Substitutions in a minibinder against the kinase ROS

The target is proto-oncogene tyrosine-protein kinase ROS from Rhizoctonia solani, or possibly one domain of it: MDQSIRWAAPELLEGREAPTDKGDIYSLGMTILEVLTGSQPYAGIDALTALENIISGKLPERPEKYLPSGSKPADLLWSLLNDCWAYDPQQRPAAAKVQDKLGSLVAKFTQEFSAGV

The starting binder is a 66-residue, three-helix design: MFEAFFEFLLPNEGEEGFEERAEVMRRILISRRDELIAEGRANSPSVRTLELMIEALEEQIEERRQ

The site is mostly helical. Binder helix 1 lies on a hydrophobic patch formed by target Leu77, Leu102 and Val106, helix 2 crosses target Thr31, Glu34 and Val35, and helix 3 covers target Leu28. The loop between helices 2 and 3 faces an acidic pair on the target, Asp21 and Asp24.

All structures and effects described here come from computation, with no experimental measurement. Each mutant is built on and compared with the template, the best design up to that point, which changes only when a mutant ranks better. Substituted residues belong to the binder, and their contact partners to the target.

1. Met1Ser changes a residue that grazes target Gln99 and Gly103, and Ser31Arg changes a helix 2 position with no stable contact. The mutant ranks better and becomes the template. Arg31 forms a salt bridge with target Glu34, while Ser1 only brushes Gly103. The new charge pair is a plausible source of the gain, although neither substitution is tested alone.

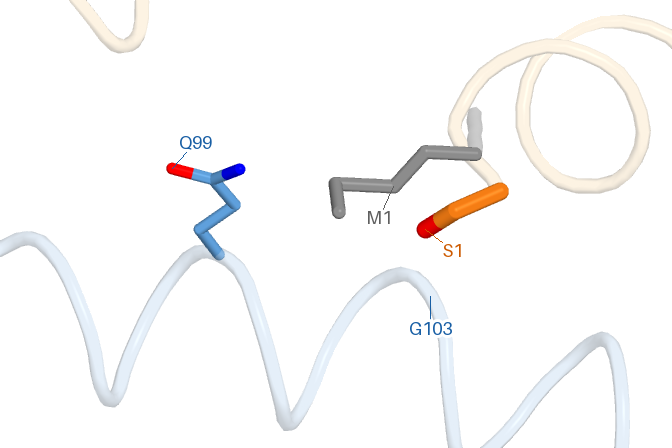
Met1Ser beside target Gln99 and Gly103, with the old side chain in gray, the new one in orange and target residues in blue. In every panel, a dashed line is a polar contact in that particular model; the text counts only contacts that most of the models share.

2. Arg32Gly removes a side chain resting on target Thr31. Arg41Gln replaces a loop residue that lies against target Pro19, hydrogen-bonds to the Thr20 backbone and pairs with Asp21 and Asp24. Together they are predicted to be deleterious. Gly32 hardly reaches Thr31, and Gln41 offers just a hydrogen bond to Asp24. Lost charge pairing probably contributes, and glycine may also loosen helix 2.

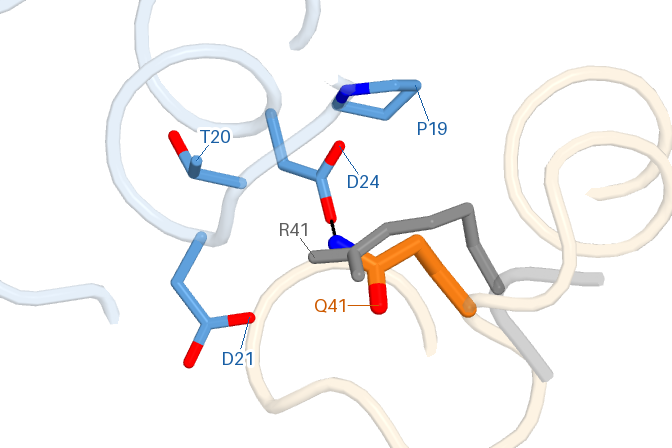
Arg41Gln with target Pro19, Thr20, Asp21 and Asp24.

3. Phe5Tyr, Leu29Lys and Leu36Val alter residues that respectively rest on target Leu102, cover Val35 and skim Asp24. This mutant ranks far worse. It yields no reliable model of the complex, so there are no contacts to interpret, but placing a hydroxyl and a charge against hydrophobic surfaces could be costly.

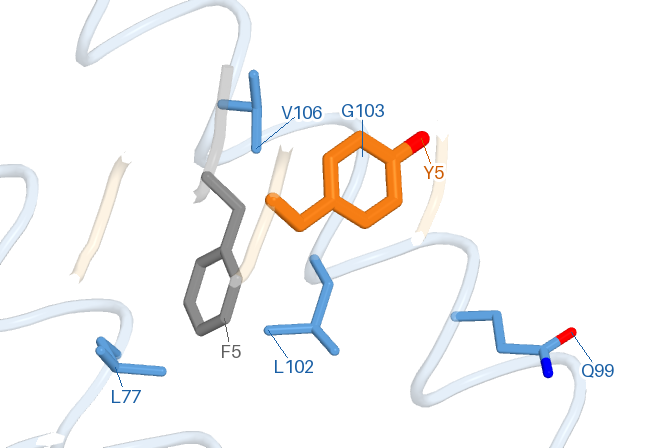
Phe5Tyr among target Leu77, Leu102 and Val106.

4. Leu29Met, Arg31Ala and Leu50Asn change the partners of target Val35, Glu34 and Leu28, in that order. The set is predicted to be neutral, and the template stays. Met29 still covers Val35, while Asn50 leaves Leu28. Ala31 cannot form a salt bridge, but binder Arg32 takes over the pairing with Glu34, which may offset the loss.

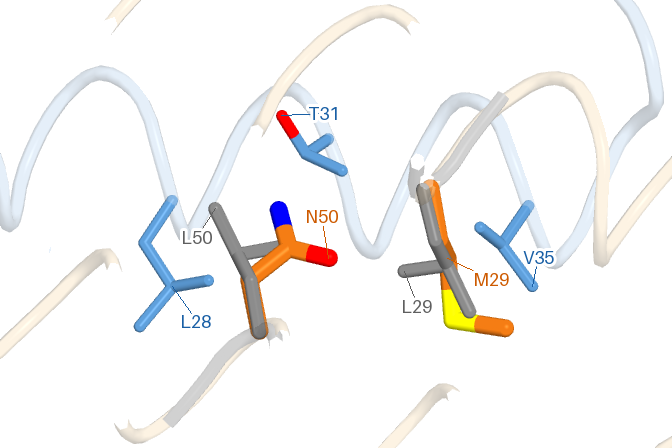
Leu29Met and Leu50Asn with target Leu28, Thr31 and Val35.

5. Phe5Val shrinks the side chain lying on target Leu102, and Leu29Gln makes the one on Val35 polar. The pair ranks worse. Val5 meets target Val106 instead of Leu102, and Gln29 remains on Val35. Valine probably fills less space than the ring does, and an amide is a poorer match for a nonpolar partner.

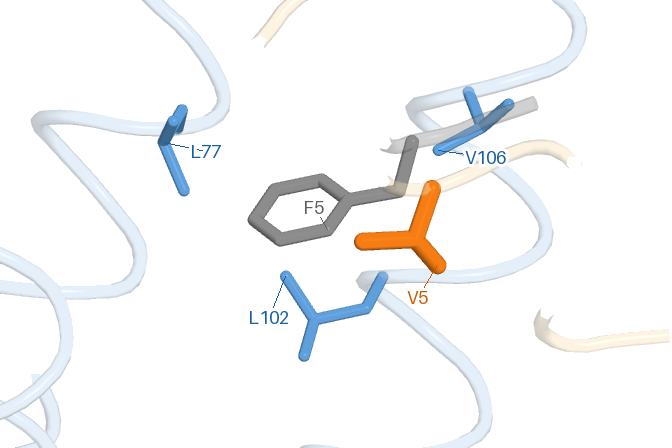
Phe5Val near target Leu77, Leu102 and Val106.

6. Ser1Glu and Met53Trp replace residues in light contact with target Gly103 and Ile32, while Leu9Phe and Arg32Met replace residues seated on target Leu36 and Thr31. The combination is predicted to be strongly deleterious, and the binder can no longer be placed with confidence. Crowding by the larger aromatic rings is one possible cause, though no contacts are available to support it.

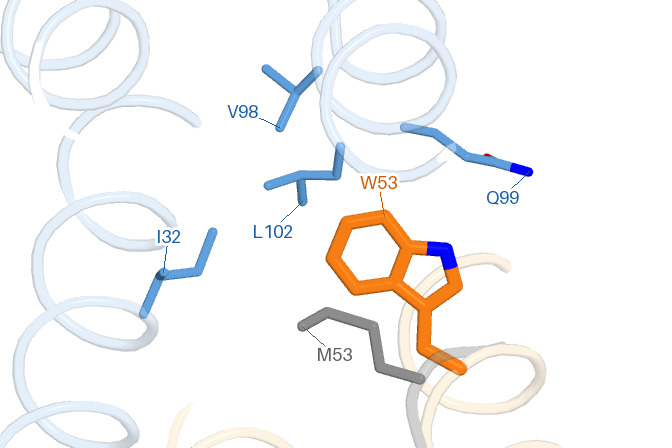
Met53Trp, laid onto the template's pose, with target Ile32, Val98, Gln99 and Leu102.

7. Phe2Ala and Ala4Phe change helix 1 where it meets target Gln99, Leu102 and Val106. Ile28Arg replaces a residue on target Glu34 and Val35, and Ser46Tyr a small one close to Asp24, Ile25, Leu28 and Ala95. The mutant ranks far worse. Arg28 and Tyr46 make new hydrogen bonds, but the binder shifts, positions 2 and 4 disengage, and binder Arg41 leaves target Pro19 and Thr20. The added bulk may force a poorer overall fit.

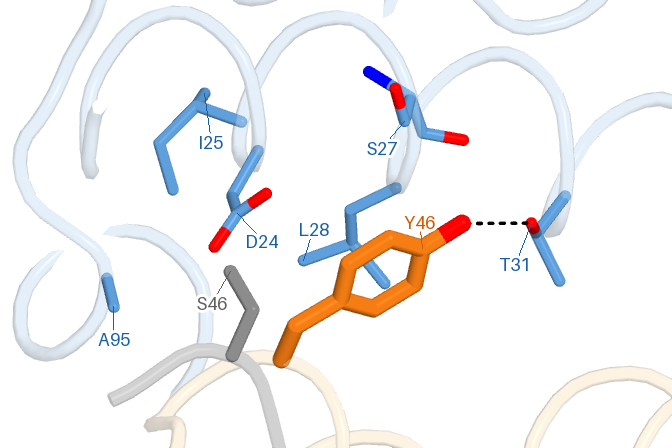
Ser46Tyr with target Asp24, Ser27, Leu28 and Thr31.

8. Arg31Ala, Arg41Leu and Leu50Ala affect the contacts with target Glu34, the acidic pair and Leu28, respectively. They are predicted to be strongly deleterious. Neither alanine holds a contact, and Leu41 merely grazes Asp24. Since mutant 4 tolerates Arg31Ala and a different loss of Leu50, suspicion falls mainly on the missing charge at position 41.

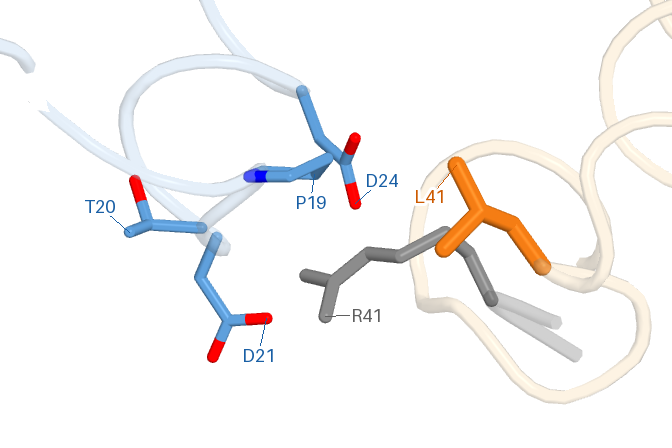
Arg41Leu facing target Pro19, Thr20, Asp21 and Asp24.

9. Ile28Trp enlarges the residue over target Glu34 and Val35, and Arg41Met removes the charge facing Asp21 and Asp24. The result ranks far worse, with no dependable bound arrangement to inspect. Methionine has much of arginine's length but cannot form salt bridges, and tryptophan may be too large for its position.

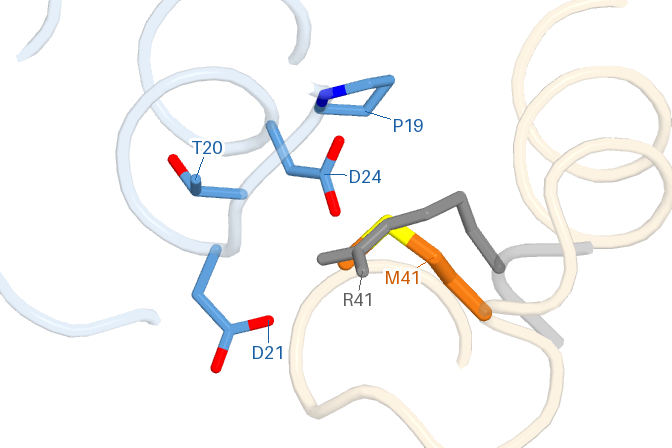
Arg41Met beside target Pro19, Thr20, Asp21 and Asp24.

10. Glu7Ala, Glu15Pro and Val24Gln all change residues without a lasting target contact. The mutant ranks about the same and is not kept. Gln24 hydrogen-bonds to the backbone of target Gly38, but binder Phe5 loses target Leu102 and binder Arg41 loses its hydrogen bond to Thr20. Gains and losses may cancel.

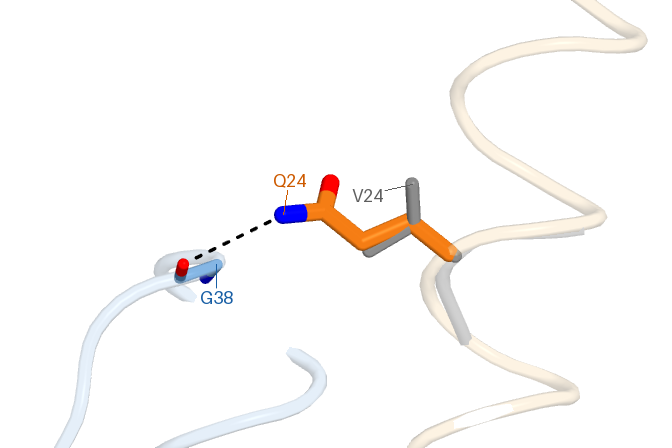
Val24Gln next to target Gly38.

11. Leu36Tyr replaces a residue that brushes target Asp24, and Ser44Arg one that hydrogen-bonds to it. The pair is predicted to be deleterious. Tyr36 lies against Asp24, and Arg44 pairs with both aspartates and reaches target Thr20, while binder Arg41 loses Pro19 and Thr20. The second arginine seems to compete with the first for the same site.

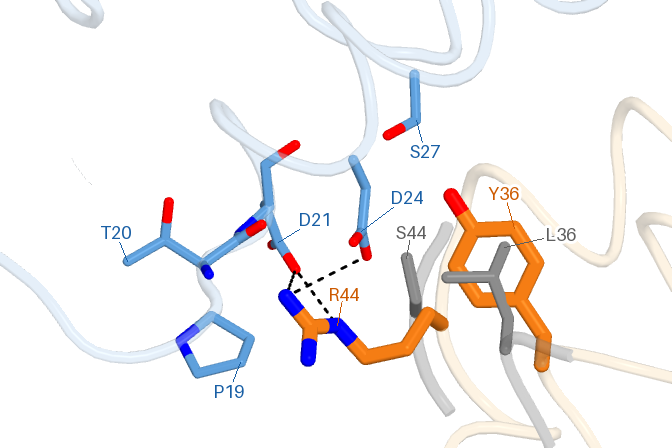
Ser44Arg and Leu36Tyr with target Pro19, Thr20, Asp21 and Asp24.

12. Pro45Val, Ser46Ala and Glu58Asp modify helix 3, where Pro45 rests on target Asp21, Ser46 sits lightly by Asp24 and its neighbors, and Glu58 has no regular partner. This set ranks worse. Val45 keeps Asp21 and Ala46 meets Asp24, but binder Ser44 loses its hydrogen bond to Asp24 and binder Arg41 its salt bridge to Asp21. A disturbed loop may explain the decline.

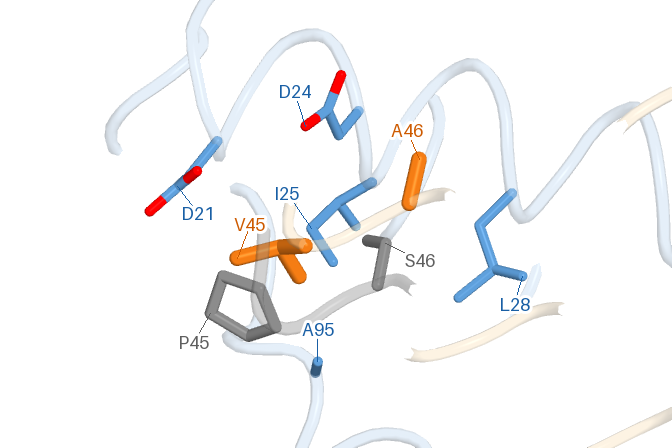
Pro45Val and Ser46Ala near target Asp21, Asp24, Leu28 and Ala95.

13. Pro11Arg changes a loop residue with no stable contact, and Pro45Val again changes the residue on target Asp21. The mutant is predicted to be deleterious. Arg11 finds no partner, and Val45 moves to target Ala95. As in mutant 12, binder Ser44 loses its bond to target Asp24, suggesting that valine unsettles the loop in this template.

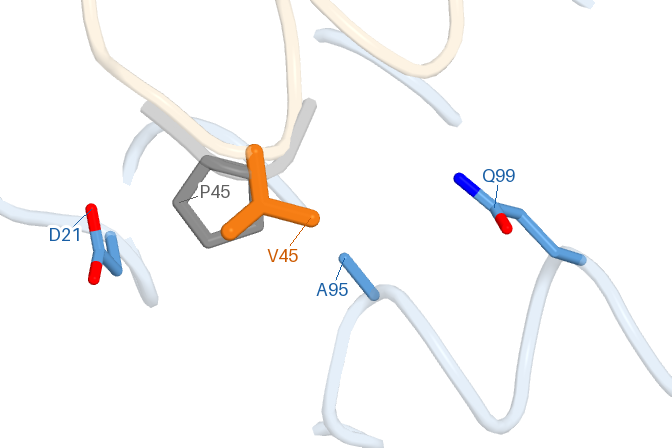
Pro45Val with target Asp21, Ala95 and Gln99.

14. Phe2Tyr alters the ring on target Gln99 and Leu102, Phe8Trp the ring on Pro73, and Leu36Pro a residue just touching Asp24. The mutant ranks far worse. Tyr2 keeps both partners, Trp8 reaches target Leu77 and Val106, and Pro36 loses contact. These contacts hardly explain so large a drop. Proline lacks a backbone amide hydrogen and may disrupt helix 2.

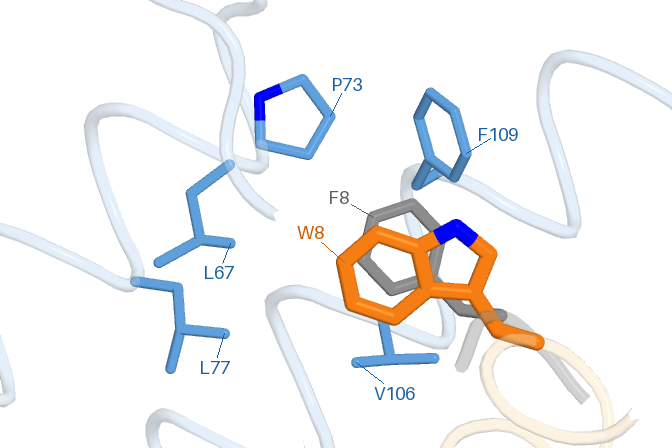
Phe8Trp among target Leu67, Pro73, Leu77, Val106 and Phe109.

15. Phe2Tyr, at target Gln99 and Leu102, is combined with Ala4Gly, at Val106, and Pro11Arg, at an unengaged loop position. The set is predicted to be beneficial and becomes the template. Tyr2 stays on Leu102, Gly4 only skims Val106, and Arg11 brushes target Tyr66 and Pro68. These modest contacts leave the gain unexplained.

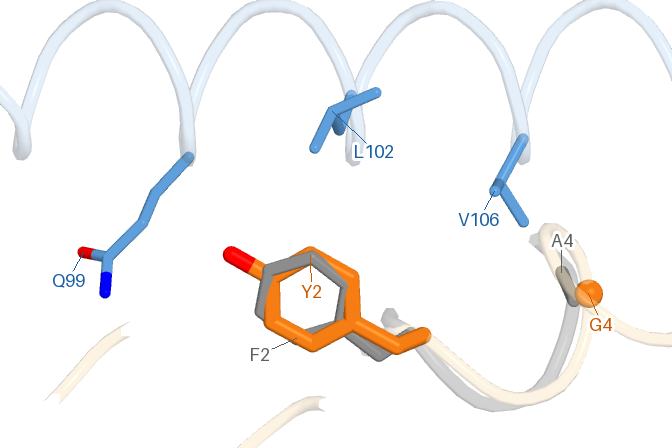
Phe2Tyr and Ala4Gly with target Gln99, Leu102 and Val106.

16. Phe8Trp replaces a ring now resting on target Pro73 and Phe109. It comes with Leu36Val near target Asp24, Pro45Val at Asp21, and Thr49Ser at a residue that touches Leu28 and hydrogen-bonds to Gln99. The mutant ranks better, and all four substitutions enter the template. Trp8 spreads across target Leu67, Pro73, Ala74, Leu77, Leu105 and Val106. The Val45 backbone hydrogen-bonds to Asp24, Ser49 keeps Leu28, and Val36 has no steady partner. Filling the hydrophobic pocket probably helps, but Trp8 and Val45 each appear in worse mutants too, so any benefit seems to depend on the accompanying residues.

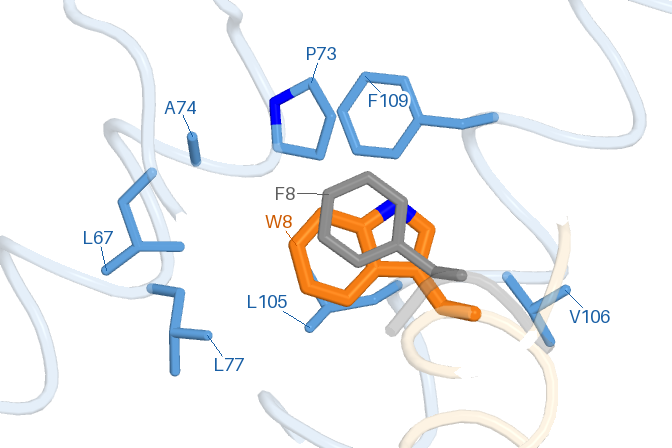
Phe8Trp with target Leu67, Pro73, Ala74, Leu77, Leu105 and Val106.

17. Arg32Ser shortens a side chain that lies against target Trp7 and hydrogen-bonds to Thr31, and Ser44Gly trims one that now only grazes Asp24. The pair is predicted to be deleterious. Ser32 scarcely reaches Thr31, while Gly44 retains its faint contact. Losing arginine's reach is the likelier cause, though a more flexible loop could contribute.

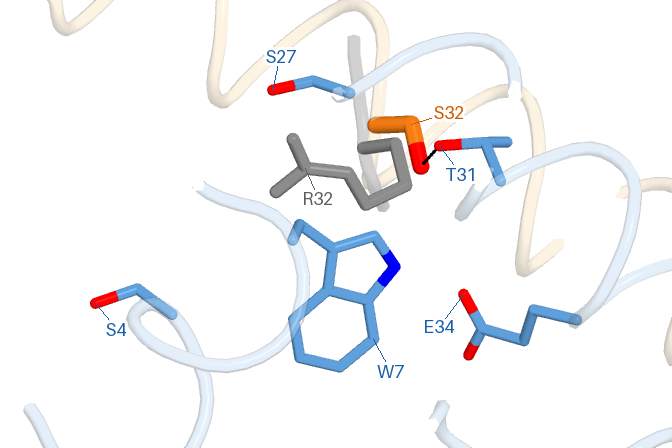
Arg32Ser near target Trp7, Ser27, Thr31 and Glu34.

18. Ser1Met and Trp8Phe restore the starting residues near target Gln99 and Gly103 and in the hydrophobic pocket, respectively. Asn43Asp changes an unengaged loop residue, and Ser46Ala removes a hydroxyl now bonded to target Asp24. This mutant ranks worse. Phe8 retains only target Pro73, and Ala46 keeps the backbone hydrogen bond but loses the side-chain one. Contacts at positions 1 and 43 are unchanged, so the emptier pocket and missing hydroxyl are the likely costs.

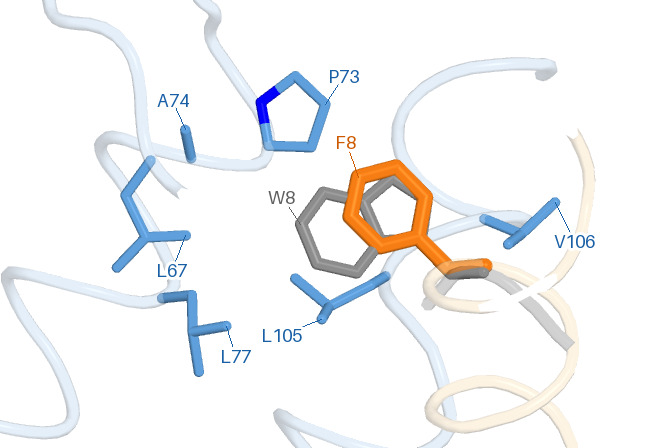
Trp8Phe among target Leu67, Pro73, Ala74, Leu77, Leu105 and Val106.

19. Gly4Arg, Phe6Val and Glu39Phe change residues in slight contact around target Val106, Val35 and Ser4, and Arg41Leu replaces the partner of Pro19 and Asp24. The set is predicted to be strongly deleterious. Arg4 rests on Val106, Val6 and Phe39 hold no contact, and Leu41 keeps Pro19 without the salt bridge. As in mutant 8, the lost charge is a likely factor, here alongside lost helix 1 contacts.

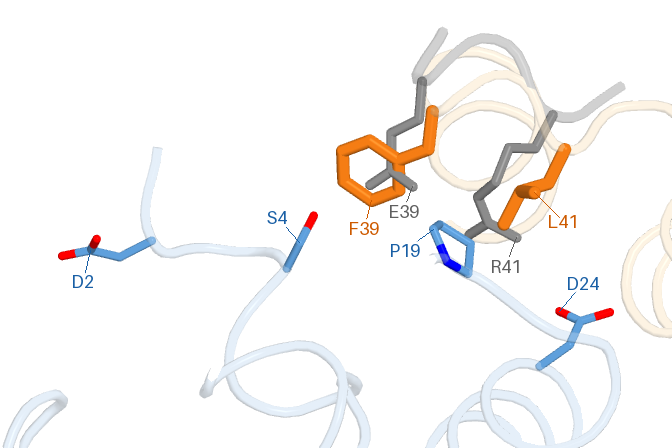
Glu39Phe and Arg41Leu with target Asp2, Ser4, Pro19 and Asp24.

The best design is mutant 16, which ranks far better than the start and has a confidently predicted interface. It carries Met1Ser, Phe2Tyr, Ala4Gly, Phe8Trp, Pro11Arg, Ser31Arg, Leu36Val, Pro45Val and Thr49Ser.

Its sequence is: SYEGFFEWLLRNEGEEGFEERAEVMRRILIRRRDEVIAEGRANSVSVRSLELMIEALEEQIEERRQ

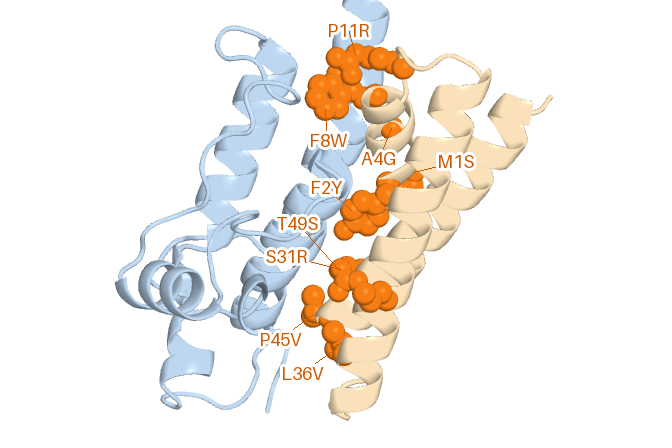
The final complex, with the target in pale blue, the binder in pale orange and side chains that differ from the start as orange spheres.

Because every mutant combines substitutions, preferences at single positions are inferred. On helix 1, the predictions favor aromatic coverage of the hydrophobic patch: Trp8 in the pocket around target Leu77, Phe5 against Ile32, Leu102 and Leu105, and a ring at position 2 beside Gln99. On helix 2, they favor medium-sized hydrophobic residues at 25, 28 and 29 over target Val35, Arg32 against target Trp7 and Thr31, and an arginine able to pair with Glu34. At the acidic end, they favor Arg41 opposite target Asp24, supported by hydrogen bonds from the start of helix 3, with a small polar residue at 46.

Every mutant lacking Arg41 or Arg32 ranks worse or far worse. The predictions also argue against a competing arginine at binder position 44, lysine or glutamine at 29, bulky replacements at 28, 46 or 53, and proline at 36.